Mutating an antibody Fv against a Klebsiella pneumoniae synthase

The target was 2-amino-3,7-dideoxy-D-threo-hept-6-ulosonate synthase from Klebsiella pneumoniae, or possibly one domain of it.

Target sequence: MELGADVIKTRFTGSPEDRLIVEAAGVPVLALGGPKTGIDGYFKFVQHCMQMGAKGVAVGRNITQDPQPAKVVAGLNAIIHENATAEDAYSLYMAK

The site was mostly helical, with adjoining loops. One side included R19, V22 and the stretch from M50 to K55, and the other ran from N77 to L92. The binder was an antibody Fv with a heavy chain (HC) and a light chain (LC).

Starting design: VH: EVQLVESGGGVVQPGGSLRLSCAASGFTFSDHAMSWIRQAPGKGLEWVSGITASYGFTYYRDSVKGRFTISRDNSRKTLYLQMNSLRAEDTAVYYCARYERDELYYEYIDYWGQGTTVTVSS VL: DIVMTQTPLSLPVTPGEPASISCRSNQDLSYGYGGGYLEWYLQKPGQSPRLLIYKGSTRFSGVPDRFSGSGAGTDFTLRISRVEAEDVGVYYCMQSKDKPHTFGQGTKVDIK

Predicted starting complex, target first:
């Protein structure tokens, strides 16, 4: 697999079958999707995608429409780059 | 060359305290999650505690939660384990271990120190 | 906590022969590319553990190619294609999916 040549963005469902997306892709995958409400639910979805072998998530409205976009980014960085739990990310989001 | 050197082990009575240190060299310490792993005499390996690189989230096995505290000082390149309310079953060699990450951020322990011995006896 | 079970616990071997060690998890450890959240370590007598295999099947740098890992889901195998005298020691599997990370009981490999 050649990193940096191609990256695929595709929807994950949140189910164990999402692993098959990563296995079929042959290149790194950025996950789309997740619940539209509840930042704690979104962080659980992101953790799931990373456990399935995604390289990361493709973000947009989950950051730009949240009241605290910088805290969403901090939570995502913890999960994606440091293998933190969704609960850890939520604690960053809720801090002061 | 990656090196991890544990210190601070010793003999203590039940209920006592010790602080273990792990001096790291040969890599950018602040980029790596770290853990403590122990091995009781004649027994297998047991993961004790872990700490993430930047955000410093901590994790513990249930049997030590509330008694042990993992911490790190990135400027001193040192990992710590504060052990309080020690019990006979905490007797073990304690290893410092480093996590590495691959290009997809999969984490795995790649290097271990030589260990420091903790003996809890009355 | 995820429970890891190794078999056998004791494995007498003859140099030059193949050997296999099994590691079973009570939870799915699958990871994207057909691997798993599963590492194999060797602890030689009097030494600290050393990494052999990570992600179920990826050989760590400097590890001889006679060592291979396979498996998926809940069942993983470490295989030594031709055992050598320096391979004696205790082999551990560890799951790295959930904290606390957990080890199998160990498999002691000795020369017959």
């Amino acid at each position: 697999m050649e990193l940096g040549a191609d990256v695929i963005k595709t929807r994950f469902t949140g189910s164990p079958e999402d692993r098959l997306i990563v296995e079929a892709a042959g290149v790194p995958v950025l996950a789309l999707g997740g619940p539209k409400t509840g930042i704690d639910g979104y962080f659980k979805f992101v953790q799931h995608c990373m456990q399935m072998g995604a390289k990361g998530v493709a973000v947009g409205r989950n950051i730009t429409q949240d009241p605290q976009p910088a805290k969403v980014v901090a939570g995502l960085n913890a999960i994606i780059h440091e293998n933190a739990t969704a609960e850890d990310a939520y604690s960053l989001y809720m801090a002061k | 060359e990656v090196q991890l050197v544990e210190s601070g082990g010793g003999v203590v009575q039940p209920g006592g305290s010790l602080r273990l240190s792990c001096a790291a060299s040969g890599f950018t310490f602040s980029d790596h999650a770290m853990s403590w792993i122990r091995q009781a005499p004649g027994k297998g390996l047991e993961w004790v505690s872990g700490i993430t690189a930047s955000y410093g989230f901590t994790y513990y096995r249930d049997s030590v939660k509330g008694r042990f505290t993992i911490s790190r000082d990135n400027s001193r390149k040192t990992l710590y384990l504060q052990m309080n309310s020690l019990r006979a079953e905490d007797t073990a060699v304690y290893y410092c271990a480093r996590y590495e990450r691959d290009e997809l951020y999969y984490e795995y322990i790649d290097y271990w120190g030589q260990g420091t011995t903790v003996t809890v006896s009355s | 906590d995820i429970v890891m079970t190794q078999t056998p616990l004791s494995l007498p071997v003859t140099p030059g022969e193949p050997a296999s060690i099994s590691c079973r998890s009570n939870q799915d450890l699958s990871y994207g590319y057909g691997g798993g959240y599963l590492e194999w370590y060797l602890q030689k007598p009097g030494q600290s553990p050393r990494l052999l295999i990570y992600k179920g099947s990826t050989r760590f740098s400097g590890v001889p190619d006679r060592f291979s890992g396979s498996g998926a889901g809940t069942d993983f195998t470490l295989r030594i294609s031709r055992v050598e005298a320096e391979d004696v020691g205790v082999y551990y599997c560890m799951q790295s999916k959930d904290k606390p990370h957990t080890f199998g009981q160990g498999t002691k490999v000795d020369i017959k």

Binder residues carry HC or LC, and residues without a prefix belong to the target. Numbering is sequential along each chain and follows no antibody scheme. All structures and binding changes here came from a computational model, and none was measured.

At the start, CDR-H2 lay against E82, D88 and L92, CDR-H3 reached K55, I80, H81 and N83, and CDR-L1 met R19, V22 and Q51 to G53. Each step mutated the running best, initially the starting design.

Step 1. Carrying HC F57D+L104I, the binder was predicted to bind far worse than the running best. HC F57 in CDR-H2 had packed on A84, D88 and L92, and HC L104 in CDR-H3 on K55. The variant could not be placed reliably on the target. Aspartate would remove a hydrophobic ring and bring negative charge near D88, a plausible cause, but the two mutations could not be judged separately. Neither was kept.

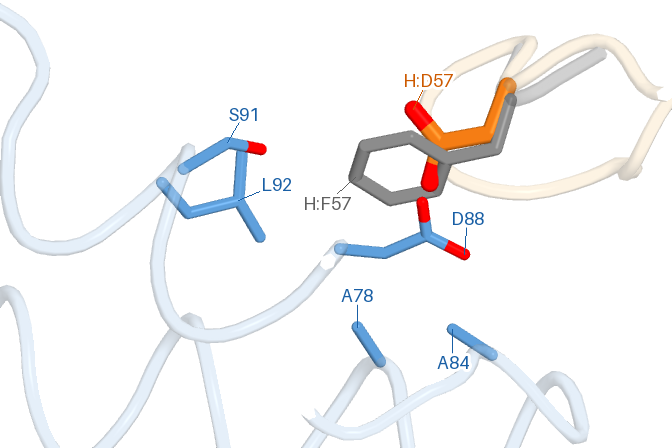
HC F57D overlaid on the earlier design's pose near A84, D88 and L92, with the old side chain gray, the new one orange and target residues blue. Only one of the repeated predictions is pictured each time, with dashes for its possible hydrogen bonds; a bond that most other predictions lack is treated as absent in the text.

Step 2. Predicted affinity after HC A33I was reduced. The alanine in CDR-H1 had made no steady contact. Isoleucine packed on E82, and HC T52 began to do so too. Added packing usually sounds helpful, but these contacts did not explain the loss, and the mutation was set aside.

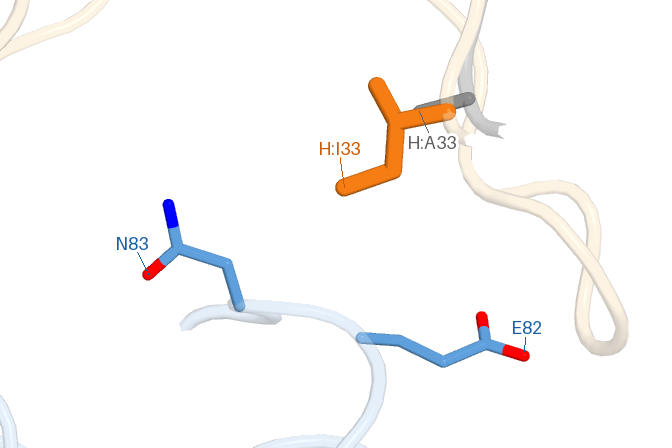
HC A33I beside E82 and N83.

Step 3. In silico, the LC G32D variant's affinity fell far below that of the running best. This CDR-L1 glycine had made a backbone-to-backbone hydrogen bond with M52, and with aspartate the model found no dependable binding arrangement. A carboxylate may have been hard to accommodate so near the target's backbone and the acidic E23. Glycine stayed.

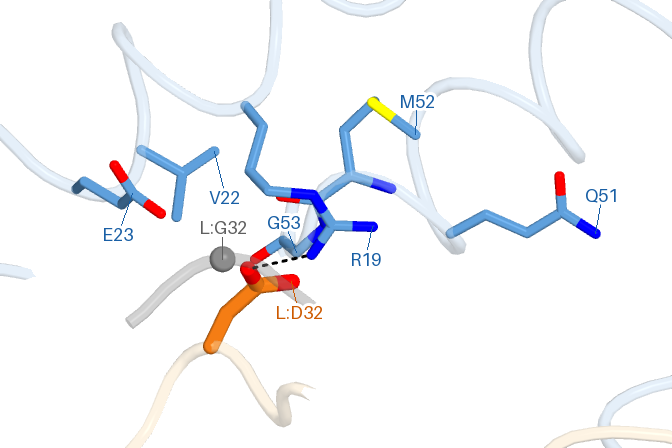
LC G32D with V22, E23, M52 and G53.

Step 4. The binder bearing HC Y59Q was predicted to engage the target much less tightly than the running best. The CDR-H2 tyrosine had both packed on D88 and hydrogen-bonded to it, whereas the variant's position on the target was uncertain. Glutamine can donate a hydrogen bond, but it probably lacked the reach and flat surface to do both jobs. Tyrosine was retained.

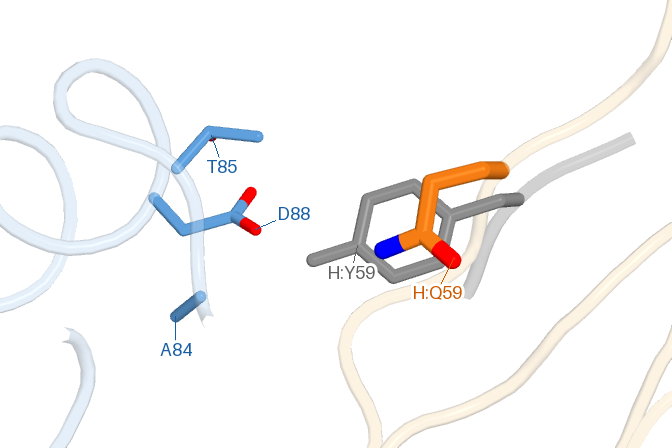
HC Y59Q near A84, T85 and D88.

Step 5. With LC S30G, binding to the target rose, according to the model. The CDR-L1 serine had packed on R19, while glycine only grazed R19, Q51 and M52, so the gain did not come from new packing at this position. Glycine permits backbone angles that other residues disfavor and may have let the loop settle more comfortably. This variant became the running best.

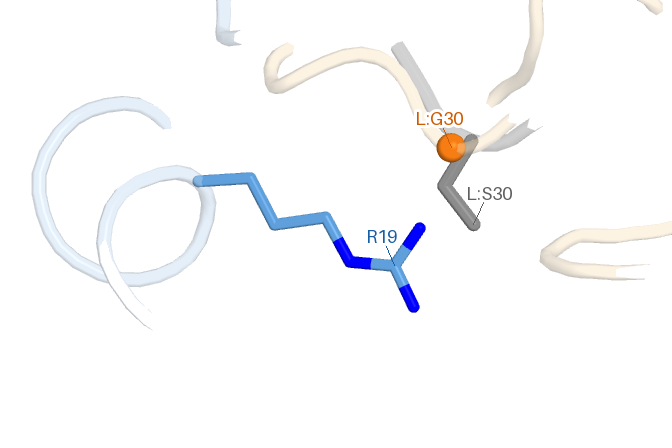
LC S30G next to R19.

Step 6. The affinity prediction for HC F57H was a steep decline from the running best. Phenylalanine's packing on A84, D88 and L92 gave way to a complex that could not be modelled with confidence. Histidine is aromatic but smaller and more polar, which suggested that this patch needed a nonpolar ring. The mutation was dropped.

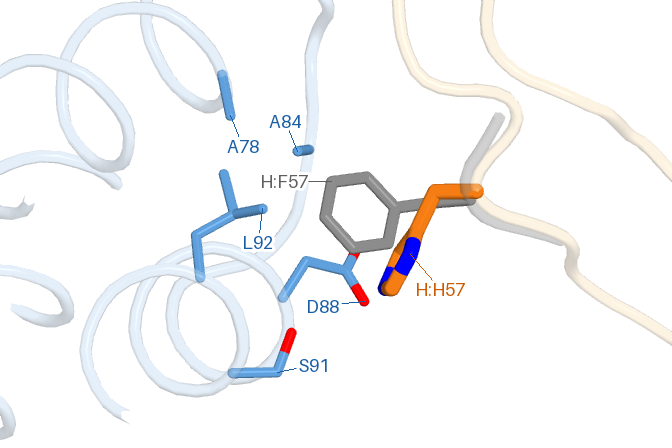
HC F57H overlaid on the earlier design's pose near A84, D88 and L92.

Step 7. Carrying LC Y31Q, the binder was impaired in predicted binding relative to the running best. The CDR-L1 tyrosine had packed on G53, but glutamine only brushed R19, E23 and Q51 to G53. CDR-H3 contacts changed too: HC Y105 gained a backbone hydrogen bond to N83, and HC E103 lost its own to K55. The cost may therefore have arisen partly away from the mutated residue. Tyrosine stayed.

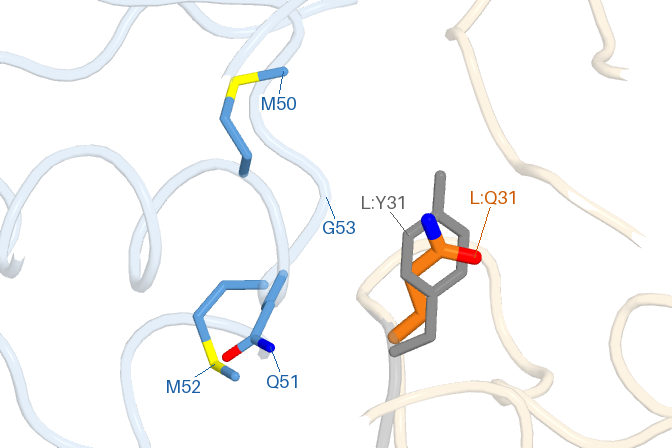
LC Y31Q beside the stretch from M50 to G53.

Step 8. Computed affinity after LC G32S was lower. In the running best, the glycine made backbone-to-backbone hydrogen bonds with both E23 and M52. Serine packed on V22 and hydrogen-bonded to the M52 backbone, but the E23 bond was gone. LC Y33 also lost its packing on G53, and LC K97 its packing and backbone hydrogen bond with Q51. Even a small polar side chain seemed to disturb its neighbors, and it was not kept.

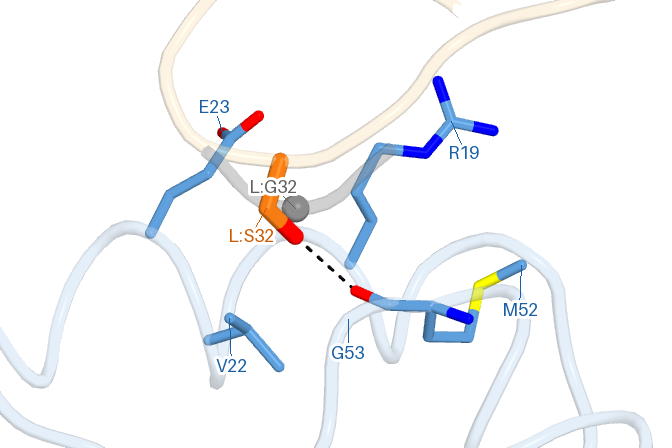
LC G32S with V22, E23, M52 and G53.

Step 9. In silico, the LC D28M+Y33L variant's affinity declined sharply relative to the running best. In CDR-L1, LC D28 had formed a salt bridge with R19, which methionine hardly reached. LC Y33 had packed on V22 and G53 and hydrogen-bonded to the G53 backbone, and leucine kept only the V22 packing. HC E103 lost its bond to K55 and HC Y105 its hold on H81, although new heavy-chain contacts appeared at M50, E82 and N83. Trading polar partners for nonpolar side chains probably hurt, but neither mutation could be blamed alone. Both were discarded.

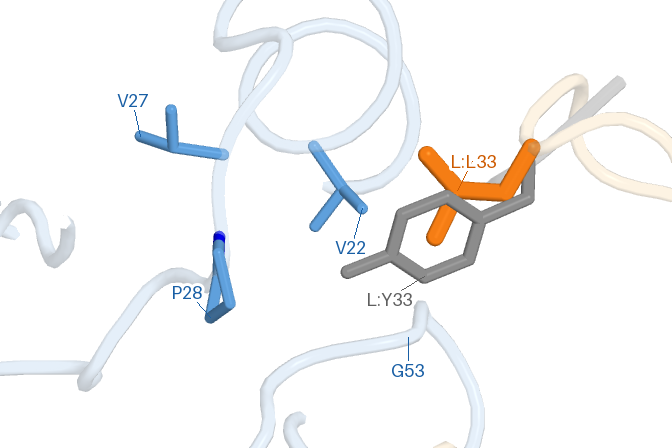
LC Y33L near V22, V27, P28 and G53.

Step 10. The binder bearing HC F57Y was expected to engage the target far less tightly than the running best. Tyrosine adds only a hydroxyl to the ring that packed on A84, D88 and L92, yet no reliable complex emerged. All three replacements tried here were more polar than phenylalanine, consistent with a snug, nonpolar contact. Phenylalanine remained.

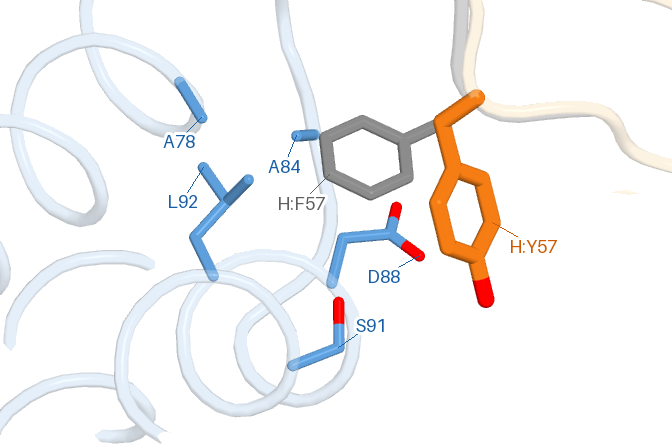
HC F57Y overlaid on the earlier design's pose near A84, D88 and L92.

Step 11. With LC G32Q, modelled binding dropped steeply. Glycine's backbone bonds to E23 and M52 had seated the loop, and the glutamine variant had no well-defined placement. Glutamine is neutral, so charge alone could not account for the losses at this position, and polar side chains in general seemed to fit poorly. The running best stood.

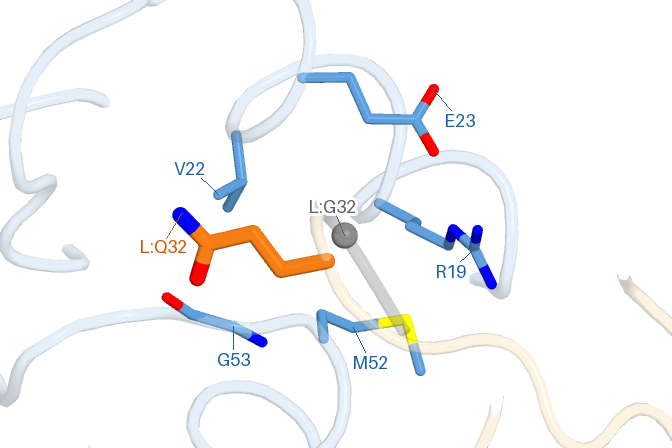
LC G32Q with V22, E23, M52 and G53.

Step 12. The affinity prediction for HC E107F was an improvement over the running best. This CDR-H3 glutamate had hydrogen-bonded to N83 in the starting design but by now made only glancing contact with E82 and N83. Phenylalanine packed on both. HC A53 gained a backbone hydrogen bond to E82, HC Y55 packed on N77 and HC L104 on P28, while HC T52 lost a hydrogen bond to E82. The ring likely helped by adding contact surface and removing a negative charge beside E82. It was carried forward.

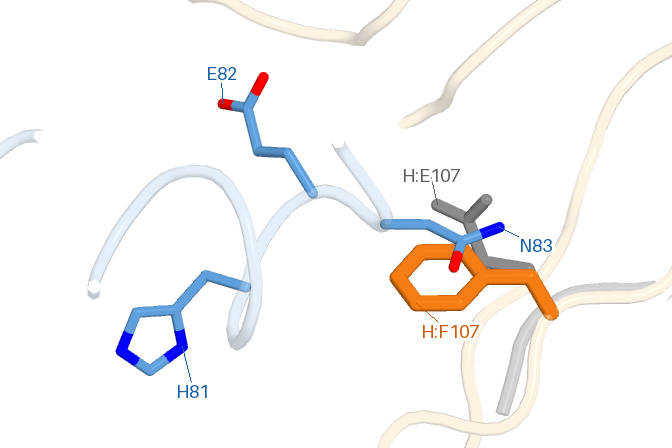
HC E107F beside H81, E82 and N83.

Step 13. Carrying HC A33I+Y105N, the binder was improved in predicted binding over the running best. Isoleucine again packed on E82 where alanine had no steady contact, as did HC T52. In CDR-H3, HC Y105 had packed on M50, I80 and H81. Asparagine kept M50 and I80 and added a hydrogen bond to the K55 backbone. HC R101 traded its bond to the H81 backbone for packing and a different hydrogen bond with H81, and LC G32 lost its bond to E23. The smaller asparagine may have made room for this rearrangement. HC A33I alone had lowered predicted affinity in step 2, but the background had since changed and HC Y105N was never tried alone, so the credit belonged to the pair. Both were carried forward.

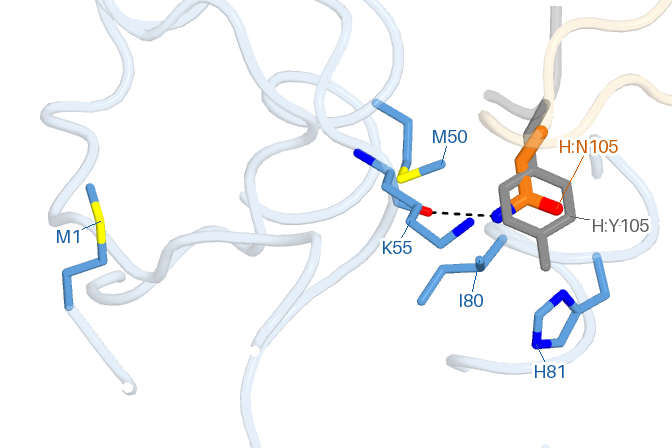
HC Y105N near M50, K55, I80 and H81.

Step 14. Predicted affinity after LC G32V was essentially unchanged. Glycine's backbone bond to M52 disappeared, and valine made only faint contact with G53. LC Y31 moved its packing from G53 to R19 and V22, and HC T52 gained a hydrogen bond to E82, while LC Y33 lost packing on G53 and HC N105 on M50. These changes may have balanced out. Glycine was thus not indispensable, though either valine's nonpolar character or the newer background could have explained the tolerance. The mutation was not adopted.

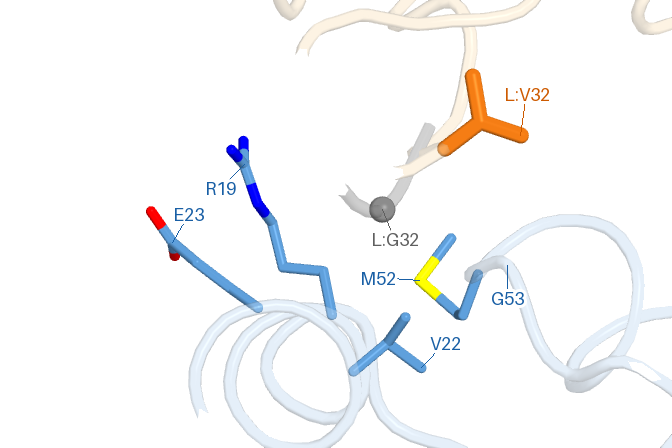
LC G32V with V22, E23, M52 and G53.

Step 15. In silico, the LC Y31T variant's affinity was about on par with the running best. Tyrosine's packing on G53 gave way to light touches on R19, Q51 and M52. The ring was apparently dispensable here, suggesting that the loss in step 7 reflected glutamine itself or that earlier background. The running best was kept.

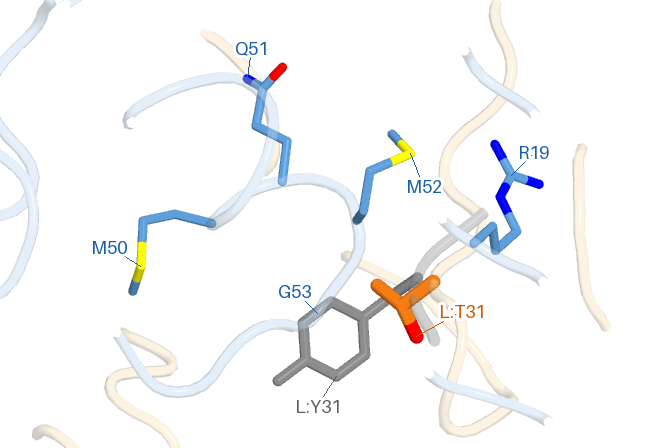
LC Y31T near R19, Q51, M52 and G53.

The best design overall came from step 13 and carried HC A33I+Y105N+E107F with LC S30G. It was predicted to bind far better than the starting design, with a confidently modelled interface.

Final design: VH: EVQLVESGGGVVQPGGSLRLSCAASGFTFSDHIMSWIRQAPGKGLEWVSGITASYGFTYYRDSVKGRFTISRDNSRKTLYLQMNSLRAEDTAVYYCARYERDELNYFYIDYWGQGTTVTVSS VL: DIVMTQTPLSLPVTPGEPASISCRSNQDLGYGYGGGYLEWYLQKPGQSPRLLIYKGSTRFSGVPDRFSGSGAGTDFTLRISRVEAEDVGVYYCMQSKDKPHTFGQGTKVDIK

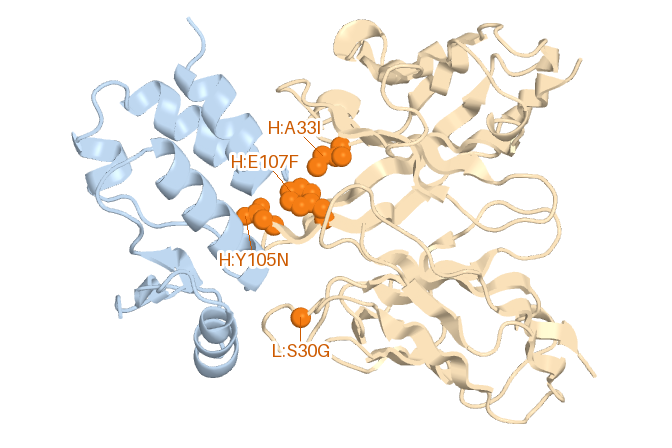
The final complex, with the target pale blue, the binder pale orange and side chains that differ from the start as orange spheres.

For this target, the predictions favored firm anchoring by CDR-H2: phenylalanine at HC 57 against D88 and L92, and tyrosine at HC 59 to pack on and hydrogen-bond to D88. HC A53, HC S54 and HC Y55 supplied hydrogen bonds to E82, though they were never varied. Beside H81 to N83, phenylalanine was preferred to glutamate at HC 107. Isoleucine at HC 33 was favored only in the design that also had asparagine at HC 105, bonded to the K55 backbone.

In CDR-L1, the predictions favored glycine at LC 30 and keeping, as a pair, the LC D28 salt bridge to R19 and the LC Y33 contacts with V22 and G53. In the final background, LC 32 accepted glycine or valine, and LC 31 tyrosine or threonine. They disfavored more polar replacements for HC F57, glutamine at HC 59 or LC 31, and aspartate, serine or glutamine at LC 32.